A tryptophan in a loop, beside a helix and near the open edge of a β-strand, is the landmark of this site on a bacterial DUF5615 domain-containing protein. Our minibinder has 89 residues. All complexes here are predicted structures, and effects on binding are computed from them, not measured.

Target: MKRLLPDQGLPRSAASLLTQSGWDVIHVSEIGMSRADDVDVLSRGRAEGRICVTLDADFHALLATSGERTPSVIRIRKEGLDAVNPNHS

Starting binder: SIARRKIADALEKLKKKYKNIKIHPAYREGDTVHYVGSFRGNRIPFDIKVYSDGGLNRILILDYEILKNLAKKDKKTKELLDDIFDLFQ

This is the structural model for those sequences.
Amino acid sequence: MKRLLPDQGLPRSAASLLTQSGWDVIHVSEIGMSRADDVDVLSRGRAEGRICVTLDADFHALLATSGERTPSVIRIRKEGLDAVNPNHS
Amino acid sequence: SIARRKIADALEKLKKKYKNIKIHPAYREGDTVHYVGSFRGNRIPFDIKVYSDGGLNRILILDYEILKNLAKKDKKTKELLDDIFDLFQ
């Protein structure tokens, strides 16, 4: 079973959809991290072996800048912006 | 490149399992290779970034449309995500 850690940017209702789909989901608001910095969310996901889920591109940039290769990240892009653009930053 | 071969093999399995899926390498970005894909006749785009040296963790980029399909209880979308998440350990 995949274990996920959605950050505050992902709505609780979206996290509930992921849970209802059969994944092990803990939203940052459930562990007192609603106002945690992205670095702390990444560190928590790394420590607990959870995939971070976010709407924000900053997680990818932080991993690239720090040279850290964990945790894995799922970024969900908002529809209607540049969804068909080959450069999905 | 053992992890690179494992990713390529996994992507080939996805292409055999799902008739409506496209996945191809698109470009390199620093230490990563960016795969571009679509599911259900280009209606569900997704991207996968993997480390070119075979690192274990990955970055998955999904459009928000995925959440709409999960809310509709679309079994094929859930099944595809399960298979893709297997690449993330």

In the starting model, the binder's fourth strand pairs with target Val73, Arg75 and Arg77. Its second helix lies against target Leu18, Ile76 and Trp23, while its third reaches Trp23, Ile74 and Lys2. This design is our first lead, and each candidate is a mutation of the current lead.

## Candidate 1: Leu67

Compared with the current lead, p.Leu67Ala is predicted to reduce affinity. From the binder's second helix, leucine rests against target Leu18 and Ile76, whereas alanine only grazes target Leu17. A methyl group is probably too small to cover this hydrophobic patch.

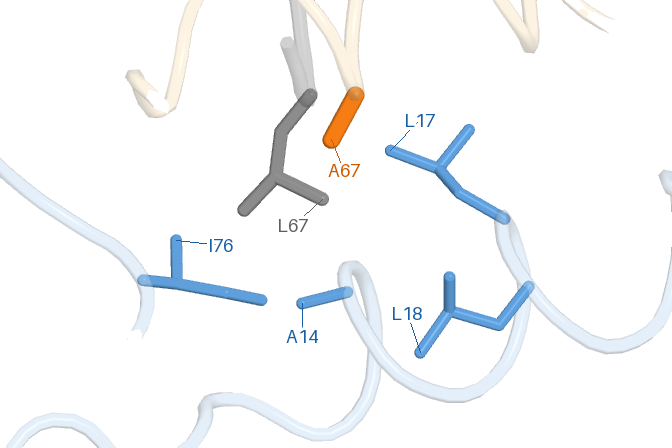
The p.Leu67Ala site with target Leu17, Leu18 and Ile76; close-ups show the old side chain gray, the new one orange and target residues blue. Here and below, any dashes link polar atoms that lie close in one sampled model; only those that persist from model to model count as bonds in the text.

## Candidate 2: Asp63

The prediction for p.Asp63Leu is strongly unfavorable. Aspartate, on the binder's fourth strand, forms a salt bridge with target Arg77; with leucine, no reliable complex emerges. Losing the arginine's charge partner is a plausible cause.

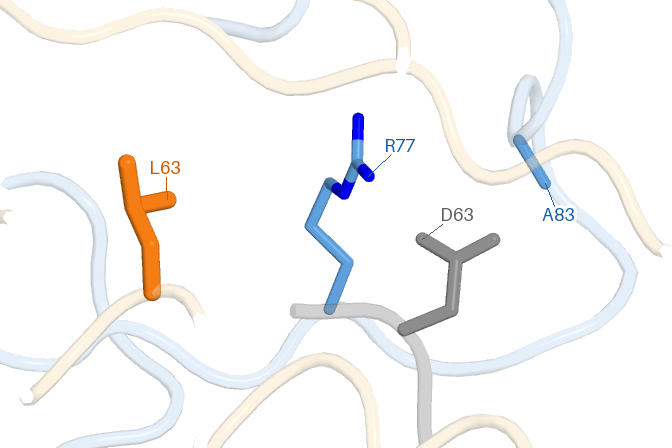
The p.Asp63Leu variant laid onto the earlier pose, with target Arg77 and Ala83.

## Candidate 3: Leu60

For p.Leu60Asp, the model expects binding to fall. Leucine, in the fourth strand, makes backbone hydrogen bonds with target Val73 and Arg75. Aspartate trades these for a salt bridge to Arg75, and the binder shifts, its Asn57 and Ile59 now pairing with Val73. The added charge pair apparently cannot compensate for the disturbed strand pairing.

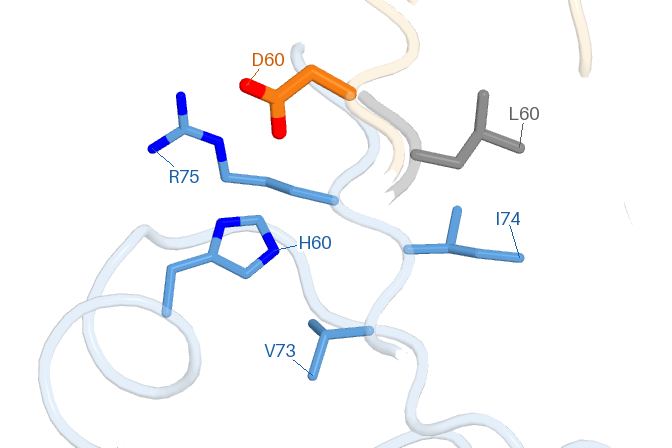
The p.Leu60Asp site with target Val73, Ile74 and Arg75.

## Candidate 4: Leu81

The mutation p.Leu81Asn is predicted to reduce affinity sharply. Leucine in the binder's third helix lies against target Trp23, and the asparagine variant cannot be placed with confidence. A small polar amide is presumably a poor cover for the indole ring.

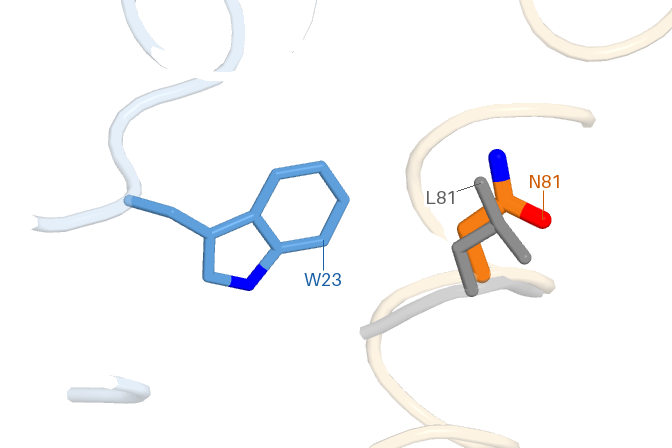
The p.Leu81Asn site with target Trp23.

## Candidate 5: Asp82

Next, p.Asp82Asn is computed to be unfavorable. The third-helix aspartate hydrogen-bonds to target Trp23; asparagine loses that bond and leans on target Lys2. A carboxylate is likely the better acceptor for the indole NH.

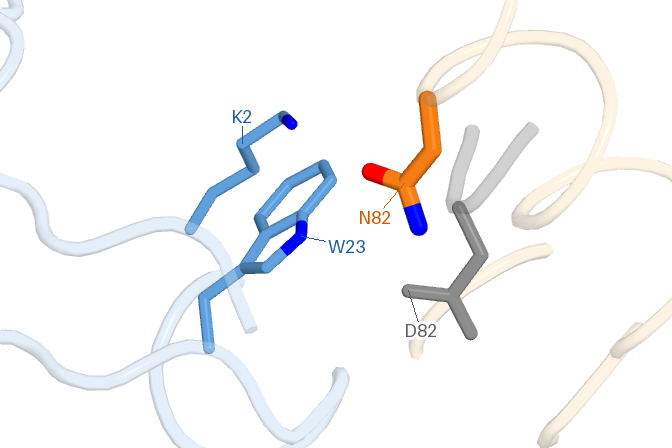
The p.Asp82Asn site with target Lys2 and Trp23.

## Candidate 6: Asp86

With p.Asp86Gln, binding is expected to fall steeply. This third-helix aspartate forms a salt bridge with target Lys2, which neutral glutamine hardly reaches. Binder Lys78 also leaves target Trp23, suggesting that the charge pair helps seat the helix.

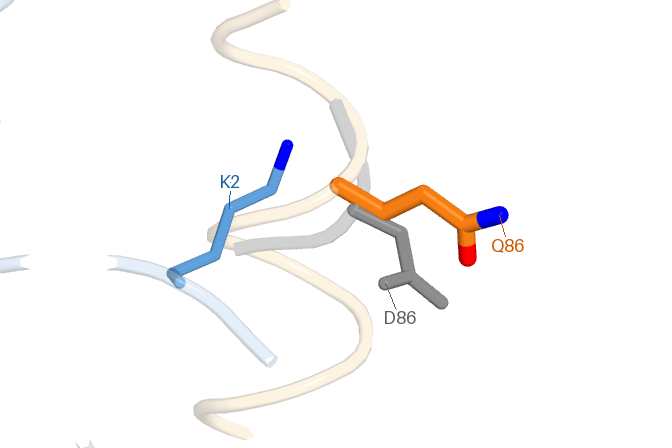
The p.Asp86Gln site with target Lys2.

## Candidate 7: Gln89

The mutation p.Gln89Glu is predicted to preserve affinity. The binder's terminal glutamine has no lasting target contact, while glutamate forms a salt bridge with target Lys2. Perhaps this adds little because binder Asp86 already pairs with that lysine. We keep glutamine.

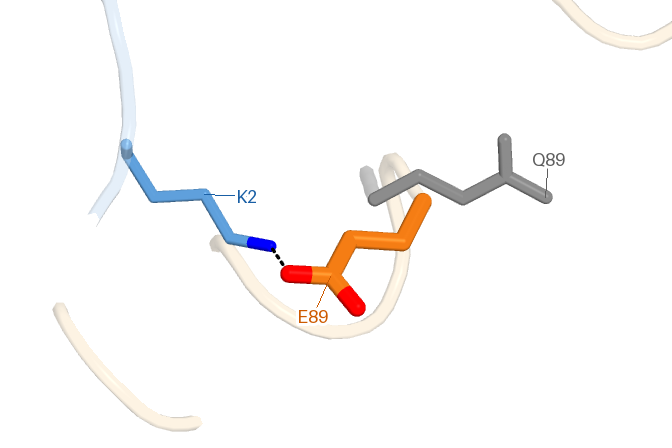
The p.Gln89Glu site with target Lys2.

## Candidate 8: Asp47

For p.Asp47Glu, the computed effect is essentially neutral. Neither acid, on the binder's third strand, holds a contact with the target, so the extra methylene seems to matter little. Aspartate stays.

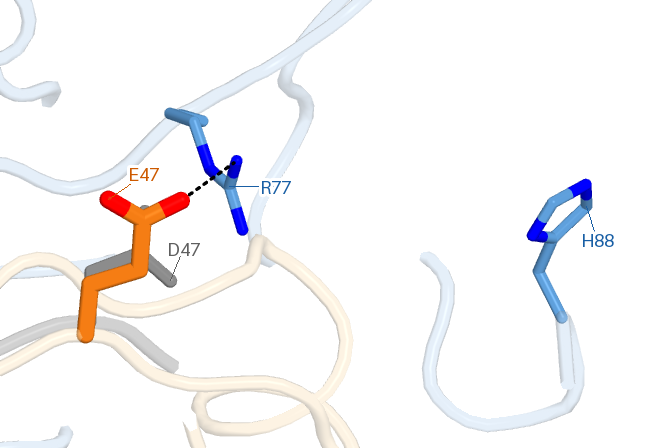
The p.Asp47Glu site with target Arg77 and His88.

## Candidate 9: Val50

For p.Val50Pro, the model expects binding to rise, and this becomes the current lead. Neither residue engages the target from this third-strand position. Elsewhere, binder Ala71 gains a backbone hydrogen bond to target Ser21, and binder Leu67 leaves target Ile76. Proline may subtly reshape the binder, but the contacts do not settle the cause.

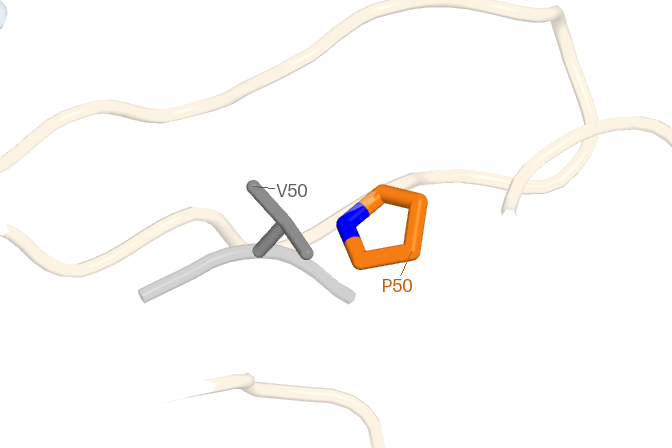
The p.Val50Pro site, with the old binder laid onto the new pose and no target residue near enough to draw.

## Candidate 10: Phe85

Against the new lead, p.Phe85Tyr is predicted to weaken binding greatly. Phenylalanine in the third helix nestles against target Ile51, Ser72 and Ile74. Tyrosine keeps Ile51 and Ser72 but exchanges Ile74 for target Lys2. Its hydroxyl probably sits badly in this largely apolar pocket.

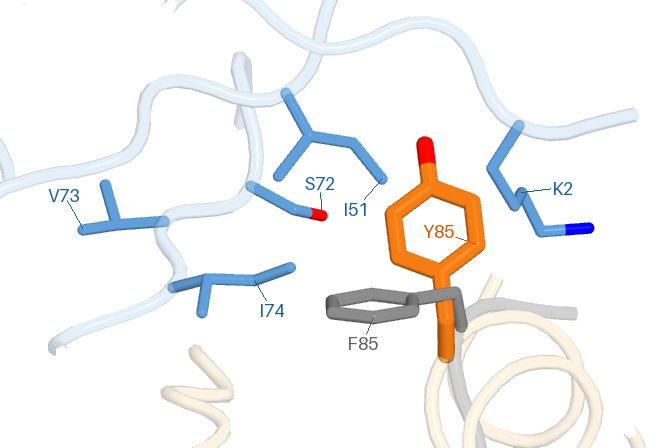
The p.Phe85Tyr site with target Lys2, Ile51, Ser72 and Ile74.

## Candidate 11: Leu67

The modelled effect of p.Leu67Glu is highly unfavorable. In the current lead, this leucine covers Ala14, Leu17 and Leu18 on the target helix; glutamate yields no dependable binding mode. Burying a carboxylate among those side chains would be costly.

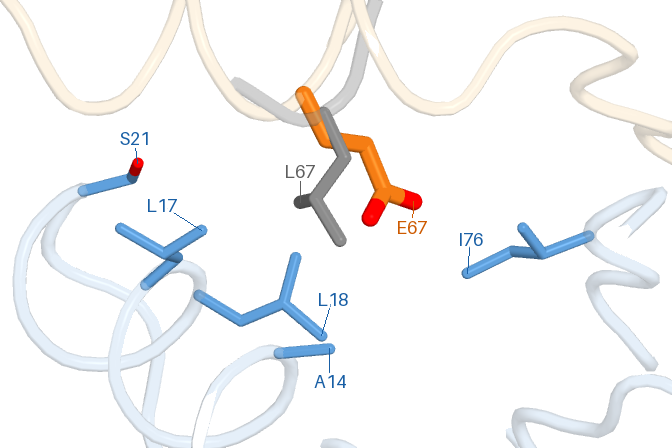
The p.Leu67Glu site with target Ala14, Leu17 and Leu18.

## Candidate 12: Tyr64

With p.Tyr64Phe, binding is expected to rise, and we carry it forward. Tyrosine, in the second helix, touches target Leu17 and makes a backbone hydrogen bond with target Arg77. Phenylalanine lacks that bond here, but keeps Leu17 and adds target Gly80 and Leu81. Without the hydroxyl, the ring seems better suited to these apolar neighbors. Binder Arg58 also gains a hydrogen bond to target Ser72.

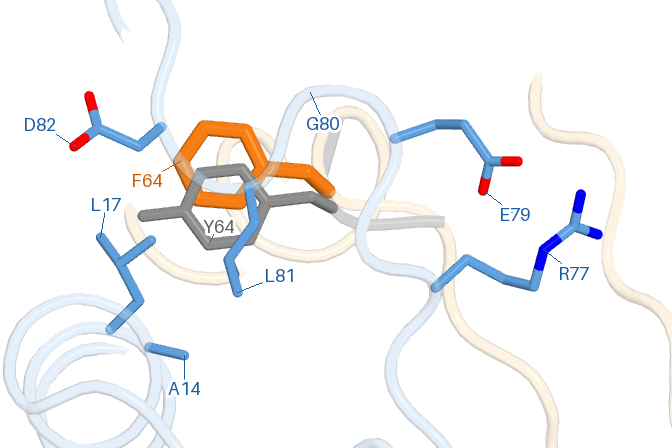
The p.Tyr64Phe site with target Leu17, Arg77, Gly80 and Leu81.

## Candidate 13: Leu60

Compared with the current lead, p.Leu60Glu is predicted to reduce affinity drastically. Besides its strand pairing, leucine now contacts target Ile74; with glutamate, the binder's placement is uncertain. Together with the aspartate result, this suggests that an acid is ill suited here, despite nearby target Arg75.

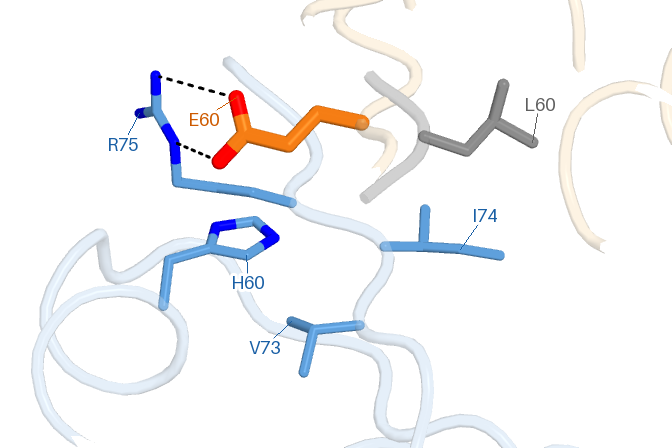
The p.Leu60Glu site with target Val73, Ile74 and Arg75.

## Candidate 14: Leu67

The prediction for p.Leu67Lys is severely unfavorable. Replacing the leucine that covers target Ala14, Leu17 and Leu18 again leaves no trustworthy complex. Both charges fare much worse than leucine, and alanine worse too, so the patch appears to need hydrophobic bulk.

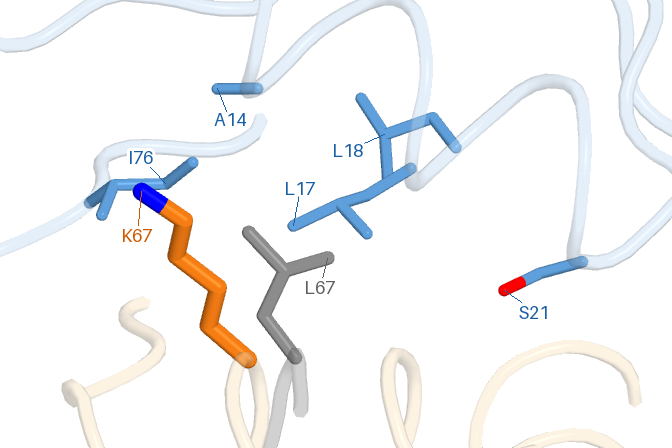
The p.Leu67Lys site with target Ala14, Leu17 and Leu18.

## Candidate 15: Lys78

For p.Lys78Leu, the model expects binding to fall a long way. Lysine, in the third helix, stretches along target Ser21, Gly22 and Trp23; leucine retains only Ser21. Across the interface, binder Asn57 loses its hold on target Arg69. The shorter, branched side chain probably cannot follow the tryptophan's loop.

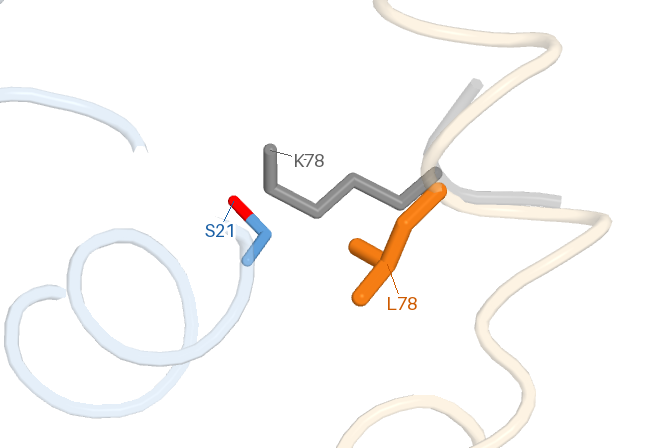
The p.Lys78Leu site with target Ser21, the old binder laid onto the new pose.

## Candidate 16: Lys78

The mutation p.Lys78Phe is predicted to cut affinity substantially. Phenylalanine keeps lysine's contacts with target Ser21 and Trp23 but loses Gly22. The binder shifts, gaining a salt bridge from its Asp47 to target Arg77 while losing hydrogen bonds to the backbone of target Glu68 and Pro71. Touching the tryptophan is apparently not enough; lysine's flexibility or charge may matter.

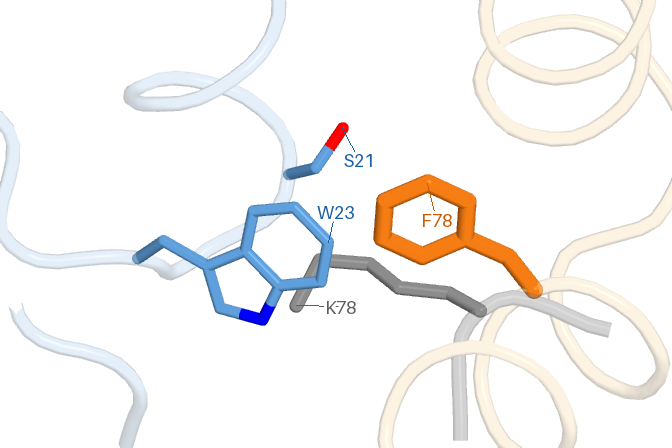
The p.Lys78Phe site with target Ser21 and Trp23, the old binder laid onto the new pose.

## Candidate 17: Arg58

The computed effect of p.Arg58Val is favorable, making it the current lead. In the fourth strand, valine gives up arginine's hydrogen bond to target Ser72 but keeps the backbone pairing with target Val73. Further along, target Arg77 regains its salt bridge with binder Asp63 and its backbone bond with binder Phe64, though binder Arg43 brings a like charge close. Valine's β-strand preference may steady the paired edge.

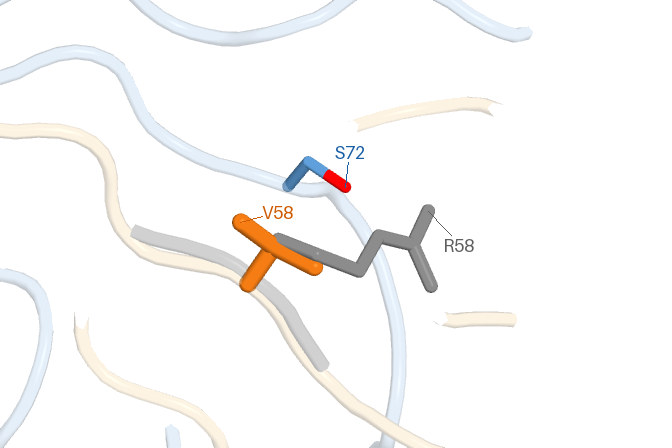
The p.Arg58Val site with target Ser72.

## The final design

The best design combines p.Val50Pro, p.Tyr64Phe and p.Arg58Val. Its interface is modelled with confidence, and it is predicted to bind far better than the start.

Final binder: SIARRKIADALEKLKKKYKNIKIHPAYREGDTVHYVGSFRGNRIPFDIKPYSDGGLNVILILDFEILKNLAKKDKKTKELLDDIFDLFQ

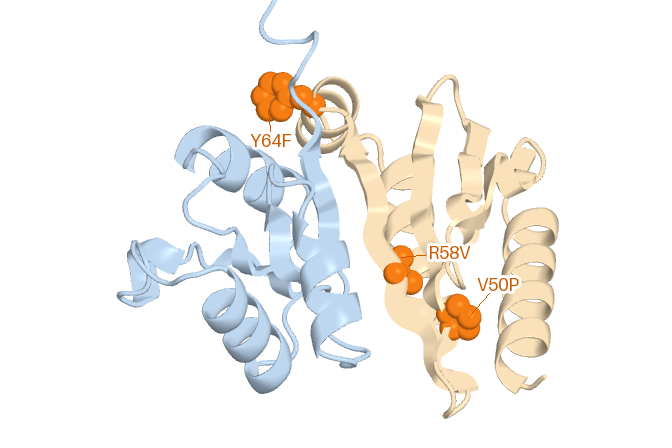
The whole final complex, with the target pale blue, the binder pale orange and side chains that differ from the start as orange spheres.

## What this target wants

The predictions favor a binder strand paired with target Val73 through Arg77, with valine at binder position 58, leucine at 60 and aspartate at 63 facing Arg77. Beside it, target Leu17 and its neighbors appear to want hydrophobic bulk, supplied by binder Phe64 and Leu67. Proline is preferred at binder position 50, for uncertain reasons.

Around target Trp23, the models favor binder Leu81 for apolar cover, Asp82 as a hydrogen-bond acceptor and the long side chain of Lys78. Binder Phe85 suits the pocket at target Ile51 and Ile74, and binder Asp86 answers target Lys2.

On these predictions, avoid acids at binder position 60, small or charged residues at 67, a polar amide at 81, ring hydroxyls at 64 and 85, leucine or phenylalanine at 78, and neutral replacements for the aspartates at 63, 82 and 86. An extra salt bridge alone does not promise better predicted binding.